The target is a DUF3887 domain-containing protein from Chryseobacterium, possibly a single domain of it, and the starting design is a nanobody of 114 residues. All structures and effects on binding described here are computed predictions, and none has been measured.

Target sequence: MKKFLLFFSLFFSAVVFAQSPEQKQILKETQSFMTFLEQKNYDKILEMSHPALTEKFEKQMMIDGFKMIFEGNDQFSMKLNPIADSAYKVSDVYKDGTSQYAFVSFPMNMEMTFKNQKFDADTKKMMVNMMEVQGMKAKFVNDSTLNISKLALTVALKDQSTNNQWKYINHDENNPFYTTIVPVEIIKSAKSYYSDLLLKQKENAN

Starting design: QVQLQESGGGLVQAGGSLRLSCAASGSLFFILWMGWYRQAPGKQREFVAISMDDADYYAGSVKGRFTISRDNAKNTVYLQMNSLEPEDTAVYYCNVLSLLGSYWGQGTQVTVSA

Structure prediction before any mutation:
């Protein structure tokens, strides 16, 4: 019995899309946000942020807001956990008229410690449920420390409003600091991109 | 569930005064700020005032005329609006940021006639 072996040369062309110089710049600058935050250098953070933030809102208000969110106050303290550079993802660079924009996603993880408070089991469950309704993952590490995580998305924008430089602002549809500054078409694009990322995360976790 | 109830809106003549109130109720934990925004017809919602910790911040167009205040025991924020101008006509929205989320009221209409 003769067996015929057919050898088919299968060429698998892997199309590797290298990141553009602009994508590399956007990624590097977004990663530097964590460096400035660890240094508590909120002036540098505002300098890389969309300029309308300090044009429409007082600079000191923005600094005080950053301090409260990333350091805490008399009632709680905050700790931002390190983010590996490899965990950042940059989108394609999109064009809309004279505007250019891109998105950077990264896993944000923070620990909040409540000063002089301990929570009972029912209160902890309620707090976790409310944070989950807001799209965050939350877990109490102990009776007074809450671990919070979410997939964060930053919009990189370059147009006349940014003096033709790449500037950054976090995507948050409930935040008037974002929705009064970024064009609605870019917000819609960011929302669609973010929804696709969340779906991919859910599929990969299963 | 968090609920915000604005009150105190209405019709007033130019040069008059109004006091807005916003009471927050429900499962609120650690309010970071309470504030006011407004939206005139055909315009984007704009910042008016925020009370954050021990400091108050105002939009330039309302400084000296509007005063924000807070009653932490009642989880209530107030906006005293003096020397009202027709340009202040808008729906005024309460905003609360807590550690557990950001919340908006339904809005209260303020109309300032010439």
């Amino acid at each position: 019995m003769k067996k015929f072996l057919l050898f088919f040369s299968l060429f698998f062309s892997a199309v590797v899309f290298a990141q553009s110089p602009e994508q590399k710049q956007i990624l590097k600058e977004t990663q530097s946000f964590m460096t400035f935050l660890e240094q508590k250098n909120y002036d540098k953070i505002l300098e890389m942020s969309h300029p309308a933030l300090t044009e429409k809102f007082e600079k000191q208000m923005m600094i005080d807001g950053f301090k409260m969110i990333f350091e805490g106050n008399d009632q709680f303290s905050m700790k931002l956990n390190p983010i590996a550079d490899s965990a950042y993802k940059v989108s394609d660079v999109y064009k809309d008229g004279t505007s250019q924009y891109a998105f950077v996603s990264f896993p944000m993880n923070m620990e909040m410690t409540f000063k002089n408070q301990k929570f009972d089991a029912d209160t902890k469950k309620m707090m976790v449920n409310m944070m989950e309704v807001q799209g965050m993952k939350a877990k109490f590490v102990n009776d007074s420390t809450l671990n919070i995580s979410k997939l964060a998305l930053t919009v990189a924008l370059k147009d006349q409003s940014t003096n033709n430089q790449w500037k950054y602002i976090n995507h948050d549809e409930n935040n008037p600091f974002y929705t009064t500054i970024v064009p609605v078409e870019i917000i819609k694009s960011a929302k669609s991109y973010y929804s696709d990322l969340l779906l991919k995360q859910k599929e990969n976790a299963n | 569930q968090v609920q915000l109830q604005e009150s105190g809106g209405g019709l007033v003549q130019a040069g008059g005064s109004l006091r807005l109130s916003c009471a927050a109720s429900g499962s609120l934990f650690f309010i970071l700020w309470m504030g006011w925004y407004r939206q005139a017809p055909g315009k984007q919602r704009e910042f008016v005032a925020i009370s954050m910790d021990d400091a108050d911040y105002y939009a330039g167009s309302v400084k000296g005329r509007f005063t924000i205040s807070r009653d932490n025991a009642k989880n209530t924020v107030y906006l005293q609006m003096n020397s009202l101008e027709p340009e202040d006509t808008a729906v005024y929205y309460c905003n609360v940021l807590s550690l557990l989320g950001s919340y908006w009221g339904q809005g209260t209409q303020v109309t300032v006639s010439a």

Residues are numbered sequentially along each chain, without an antibody numbering scheme. The nanobody sits on a largely helical surface rich in methionine and phenylalanine. In CDR1, Ser27 and Phe29 lie against target Met126, Met127 and Met130, while Phe30 and Leu32 reach target Met68, Gln75, Phe76, Phe114 and Phe119. CDR2 follows the target helix bearing Met61, with Asp53 and Tyr57 hydrogen-bonded to target Asn73 and Asp64, respectively. In CDR3, Leu99 meets target Phe76, Met112 and Phe114, and Leu100 meets target Met130 and Met131. The framework adds Phe47 against target Phe57 and Met61, Tyr37 and Trp104 against target Pro176, and a salt bridge from Lys63 to target Glu58.

## Trial 1

S27W/F29W/Y57M has a strongly negative predicted effect relative to the starting design. The variant has no reliable pose, so its contacts are unknown. Two bulky indoles replace the CDR1 side chains beside target Met126, Met127 and Met130, and Met57 lacks the hydroxyl for a hydrogen bond to target Asp64. Either crowding or the missing bond could contribute.

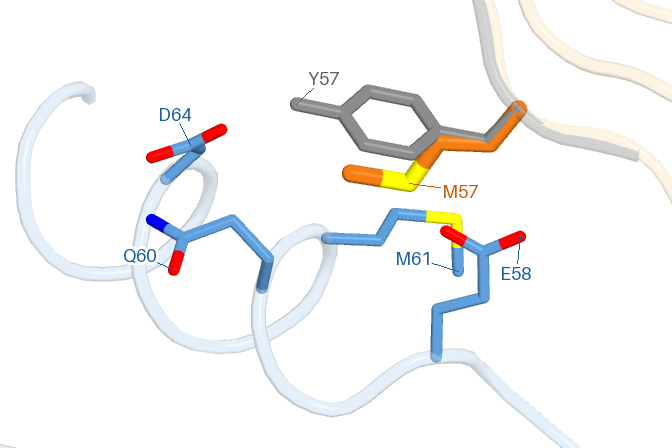
Y57M, overlaid on the earlier pose near target Met61 and Asp64, with the old side chain gray, the new one orange and target residues blue. These views use one predicted model apiece and draw its polar contacts as dashes; the discussion ignores those that don't recur across predictions.

## Trial 2

For Y57V alone, the predicted effect is strongly negative. Binder Tyr57 rests its ring on target Met61 while hydrogen-bonding to target Asp64, and with valine the complex cannot be placed with confidence. This isolates position 57 as sensitive, probably because a short hydrophobic side chain has neither the reach nor the polar tip of tyrosine.

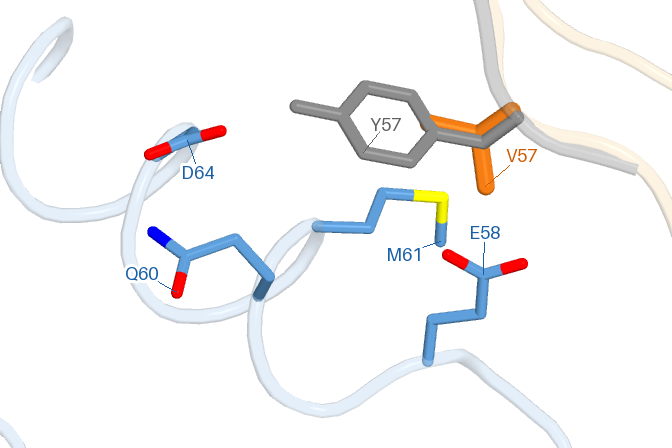
Y57V, overlaid on the earlier pose beside target Glu58, Gln60, Met61 and Asp64.

## Trial 3

The predicted effect of F30M/Y57K/L99F is strongly negative. No dependable binding mode emerges. Lysine could in principle pair with target Asp64, but it lacks the ring that covers target Met61. The other mutations remove one aromatic ring and add another around target Phe114, so the cause cannot be pinned to one position.

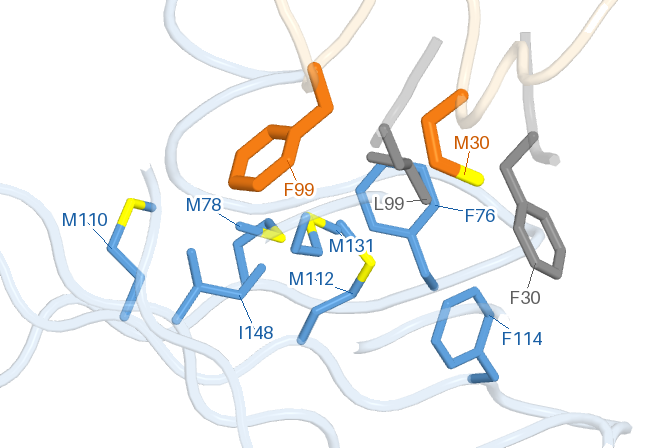
L99F and F30M, with target Phe76, Met112, Phe114 and Met131.

## Trial 4

F30T/L32I/L100R gives a negative predicted effect. Binder Thr30 touches target Phe76 and Met112, whereas Phe30 reached target Gln75, Phe114 and Phe119. Ile32 keeps target Met68 but trades Phe76 for Ile69, and Arg100 keeps target Met130 but trades Met131 for Gln134. Reduced aromatic packing and a charge placed among methionines are both plausible costs.

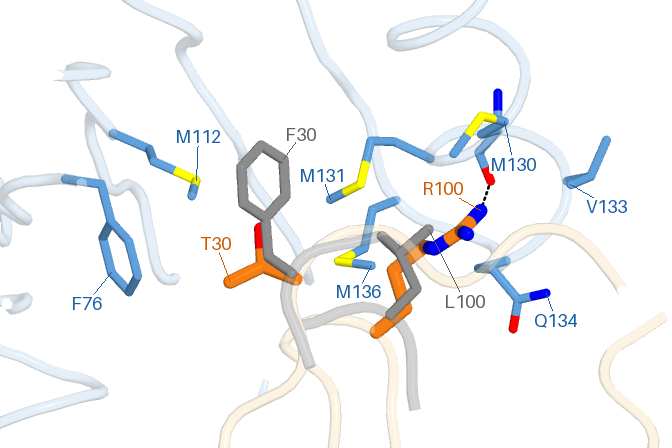
L100R and F30T near target Phe76, Met112, Met130 and Gln134, with the old binder overlaid on the new pose.

## Trial 5

With I50W/D53S/Y57R, the predicted effect is strongly negative. The pose becomes uncertain after these changes along CDR2, where binder Ile50 and Tyr57 flanked target Met61 and Asp53 bonded to target Asn73. Tryptophan may be too large for its site, although the loss of Tyr57 could account for the result by itself.

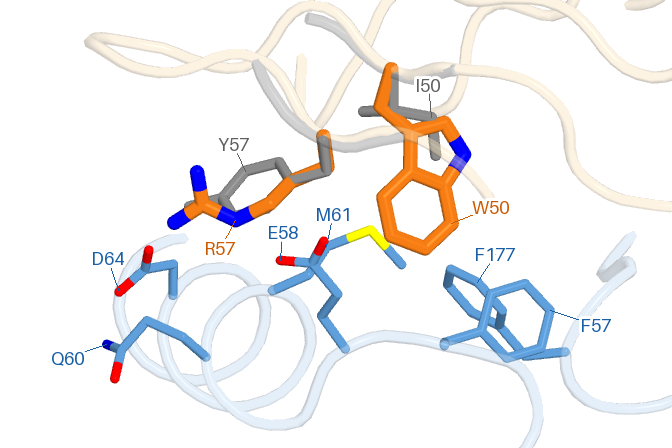
Y57R and I50W, overlaid on the earlier pose near target Phe57, Met61, Asp64 and Phe177.

## Trial 6

I50N has a strongly positive predicted effect, and the variant replaces the starting design as the best design so far. Binder Asn50 lies against target Met61 just as Ile50 does, with no new hydrogen bond to the target. The mutation is isolated, but its contacts do not explain the gain.

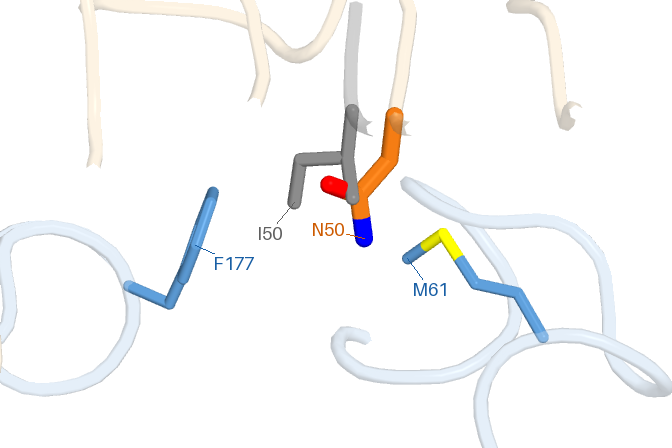
I50N, with target Met61 and Phe177.

## Trial 7

For F30I/D53E/L99V, the predicted effect is positive, and all three mutations are carried forward. Binder position 30 moves from target Phe114, Gln117 and Phe119 to Gln75, Phe76 and Phe114. Val99 retains the contacts of Leu99 with target Met112 and Phe114 and adds Phe76. Glu53 loses the hydrogen bond to target Asn73 and only grazes that residue and Met68.

Nearby, binder Phe29 gains target Phe119 and Trp33 gains target Ile69, while binder Met52 leaves target Gly65 and Met68. The compact branched side chains may fit together better around the target's aromatic rings, though no mutation can be credited individually.

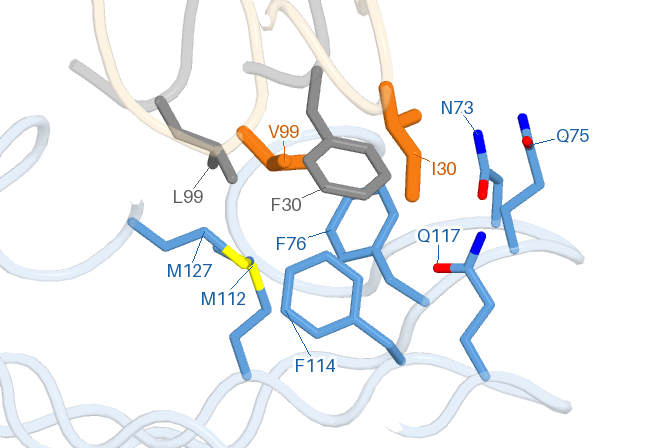
F30I and L99V, with target Gln75, Phe76, Met112 and Phe114.

## Trial 8

I30K/L100R/G101S has a strongly negative predicted effect against the new best design. No trustworthy pose remains. Positive charges replace binder Ile30, beside target Phe76 and Phe114, and binder Leu100, beside target Met127, Met130 and Met131. Burying charges on such nonpolar surfaces is likely to be costly. Binder Gly101 only skims target Gln134, so the role of serine there is unclear.

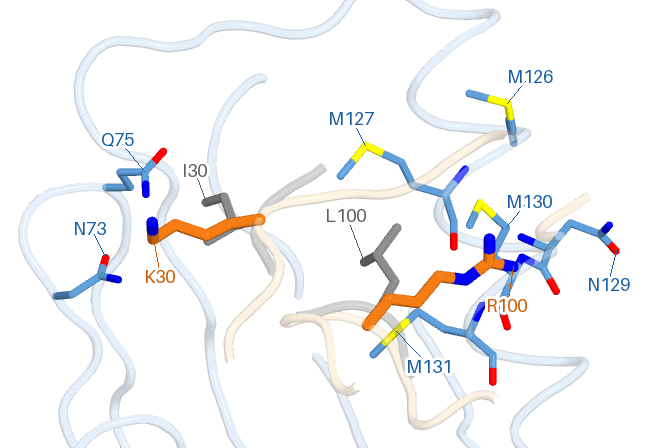
L100R and I30K, overlaid on the earlier pose near target Gln75, Met127, Met130 and Met131.

## Trial 9

The predicted effect of I30N/D56N/L100F is negative. Binder Asn30 forms a hydrogen bond to target Gln75 but gives up the packing of Ile30 against target Phe76 and Phe114. Phe100 touches the same methionines as Leu100, and position 56 has no persistent target contact either way. The simplest inference is that an exposed hydrogen bond does not repay the lost hydrophobic contact.

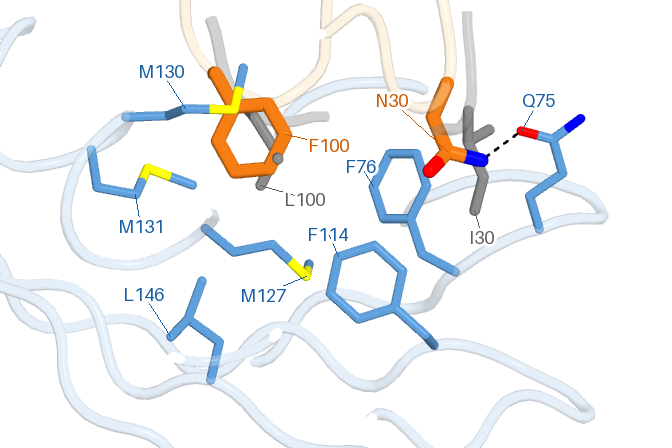
L100F and I30N, with target Gln75, Phe76, Phe114, Met127, Met130 and Met131.

## Trial 10

L32G/Y57T/G101N yields a strongly negative predicted effect. The variant's placement is unresolved. Glycine removes the binder side chain that covered target Met68 and Phe76. Threonine keeps a hydroxyl at position 57, but is probably too short to span target Glu58, Gln60, Met61 and Asp64 as tyrosine does.

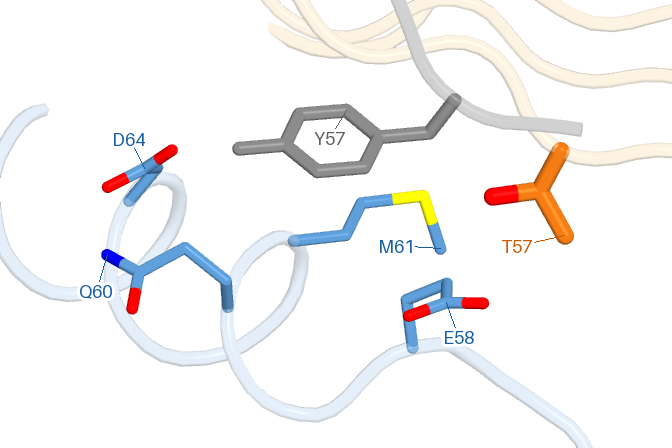
Y57T, with target Glu58, Gln60, Met61 and Asp64.

## Trial 11

For L97P/S102T/Y103N, the predicted effect is strongly negative. Binder Leu97 touches target Ile69 and Tyr103 leans on target Gln134, but neither replacement holds a stable contact. Thr102 loses the backbone hydrogen bond to target Gln134 and only brushes it and Asn174. Proline also restricts the backbone, so a reshaped CDR3 may underlie these losses.

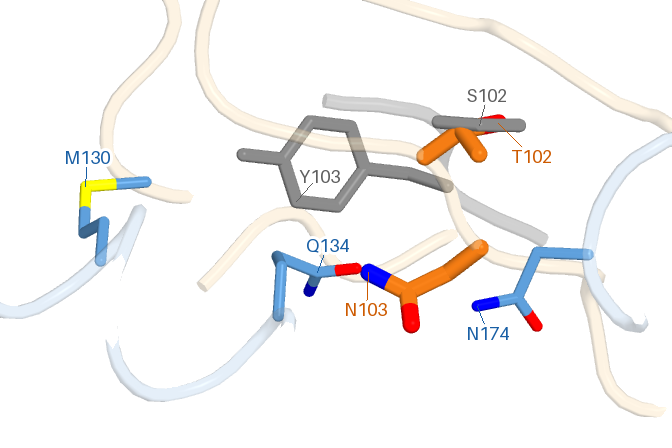
S102T and Y103N, with target Met130, Gln134 and Asn174.

## Trial 12

N50I/D56N/L100V has a positive predicted effect, making this variant the best design so far. Binder position 50 returns to isoleucine and still meets target Met61, and Asn56 makes no lasting contact. Val100 retains the contacts of Leu100 with target Met127, Met130 and Met131, while binder Leu97 loses target Ile69.

These contacts do not account for the improvement. Valine may sit more comfortably among the methionines, or the loss of a charge at 56 may help indirectly. The large gain from I50N in trial 6 evidently does not make asparagine necessary in this background.

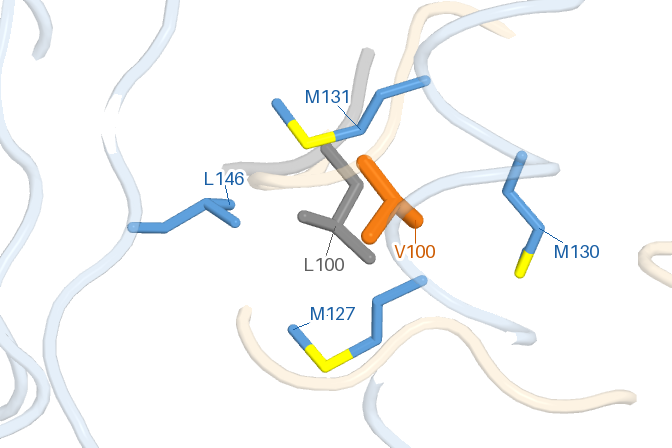
L100V, with target Met127, Met130, Met131 and Leu146.

## Trial 13

With F29I/Y57S/S102Y, the predicted effect is negative. Binder Ile29 keeps target Phe119 and Met127 but loses Thr123 and Met126. Ser57 retains only target Met61, without the hydrogen bond to Asp64. Tyr102 preserves the backbone bond to target Gln134, adds packing against target Asp172, Asn174, Asn175 and Pro176, and hydrogen-bonds to Asn175.

The complex can therefore still be modelled without Tyr57. The new CDR3 contacts may offset some of the losses in CDR1 and CDR2, but they are not tested separately.

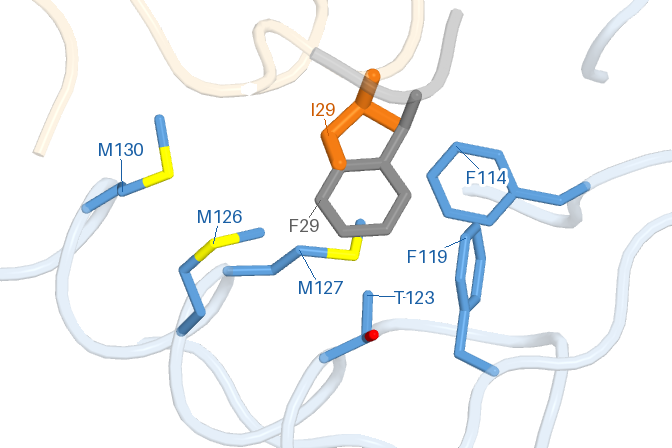
F29I, with target Phe119, Thr123, Met126 and Met127.

## Trial 14

I30S/E53K/Y57I produces a strongly negative predicted effect. In the best design so far, binder Glu53 touches target Met68 and hydrogen-bonds to Asn73, but lies near the like charge of target Asp74. Lysine might relieve that repulsion, yet the variant has no convincing pose in which to check. Any benefit could be masked by the loss of binder Ile30 and Tyr57.

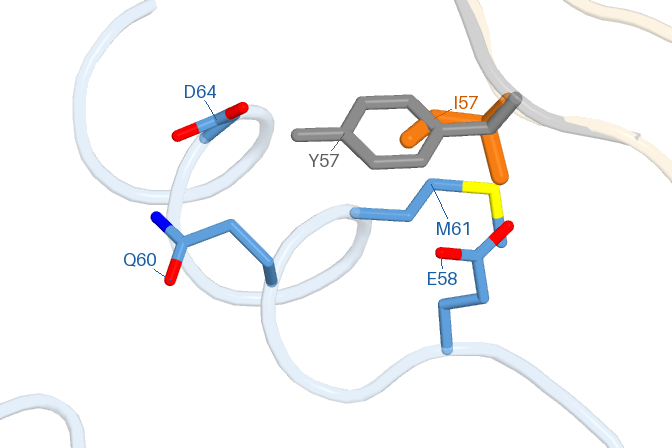
Y57I, overlaid on the earlier pose beside target Glu58, Gln60, Met61 and Asp64.

## Trial 15

The predicted effect of L32I/I50V/G101K is strongly negative. Binder Ile32 still meets target Met68 and Phe76, Val50 still meets target Met61, and Lys101 rests against target Gln134, which glycine hardly reached. Elsewhere, binder Ser27 loses target Met126, and Phe29 exchanges target Phe119 and Thr123 for Met130. CDR1 may be displaced, but the contacts at the mutated sites do not explain so large a drop.

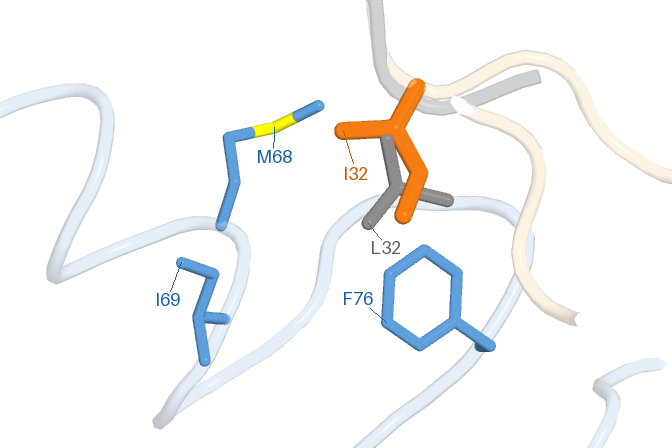
L32I, with target Met68, Ile69 and Phe76.

## Trial 16

For M52H/V99G/S102N, the predicted effect is strongly negative. Binder His52 touches target Met68, where Met52 touched Asp64. Asn102 keeps the backbone bond to target Gln134 and, along with binder Trp104, gains hydrogen bonds to target Asn174. Gly99, however, makes only faint contact with target Met112 and Met131, whereas Val99 filled the space against Phe76, Met112 and Phe114. A hydrophobic cavity that the added polar bonds cannot repay is a likely explanation.

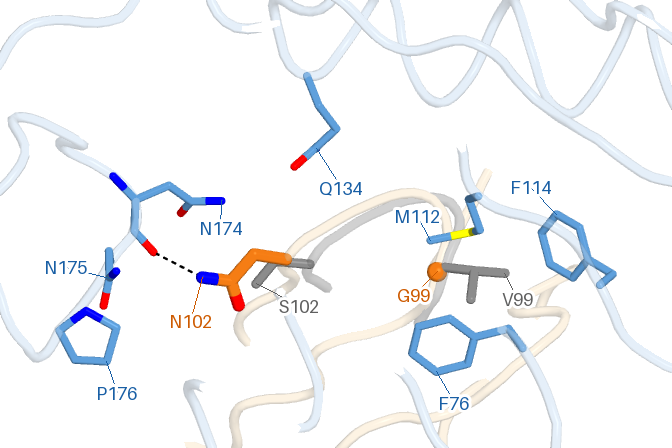
V99G and S102N, with target Phe76, Met112, Phe114, Gln134 and Asn174.

## Final design

The best design overall comes from trial 12 and differs from the start by F30I/D53E/D56N/L99V/L100V. The combined predicted effect is strongly positive, and the interface is modelled with confidence.

Final sequence: QVQLQESGGGLVQAGGSLRLSCAASGSLFIILWMGWYRQAPGKQREFVAISMEDANYYAGSVKGRFTISRDNAKNTVYLQMNSLEPEDTAVYYCNVLSVVGSYWGQGTQVTVSA

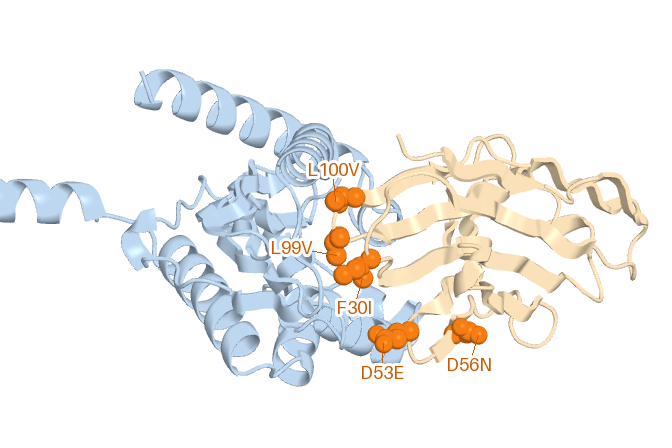
The final complex, with the target pale blue, the binder pale orange and the side chains that differ from the start as orange spheres.

The predictions favor a binder that covers the target's methionines and phenylalanines with closely fitting hydrophobic side chains. Binder Ile30, Leu32 and Val99 surround target Phe76, Val100 meets target Met127, Met130 and Met131, and Phe29 spans target Phe119, Thr123, Met126 and Met127. Compact aliphatic residues appear to suit positions 30, 99 and 100, although the evidence comes from combined mutations.

Around target Met61, the predictions favor binder Tyr57, whose ring provides packing while its hydroxyl bonds to target Asp64. Every variant lacking it fares worse. Binder Phe47 and either isoleucine or asparagine at 50 complete this patch. Polar contacts sit at the rim, where binder Glu53, Lys63 and Ser102 engage target Asn73, Glu58 and Gln134, respectively.

The predictions argue against replacing Tyr57, placing polar or charged residues at binder position 30, and putting arginine at 100. They also disfavor variants with glycine at 32 or 99, or proline at 97. In these trials, extra hydrogen bonds at the rim do not make up for lost hydrophobic packing.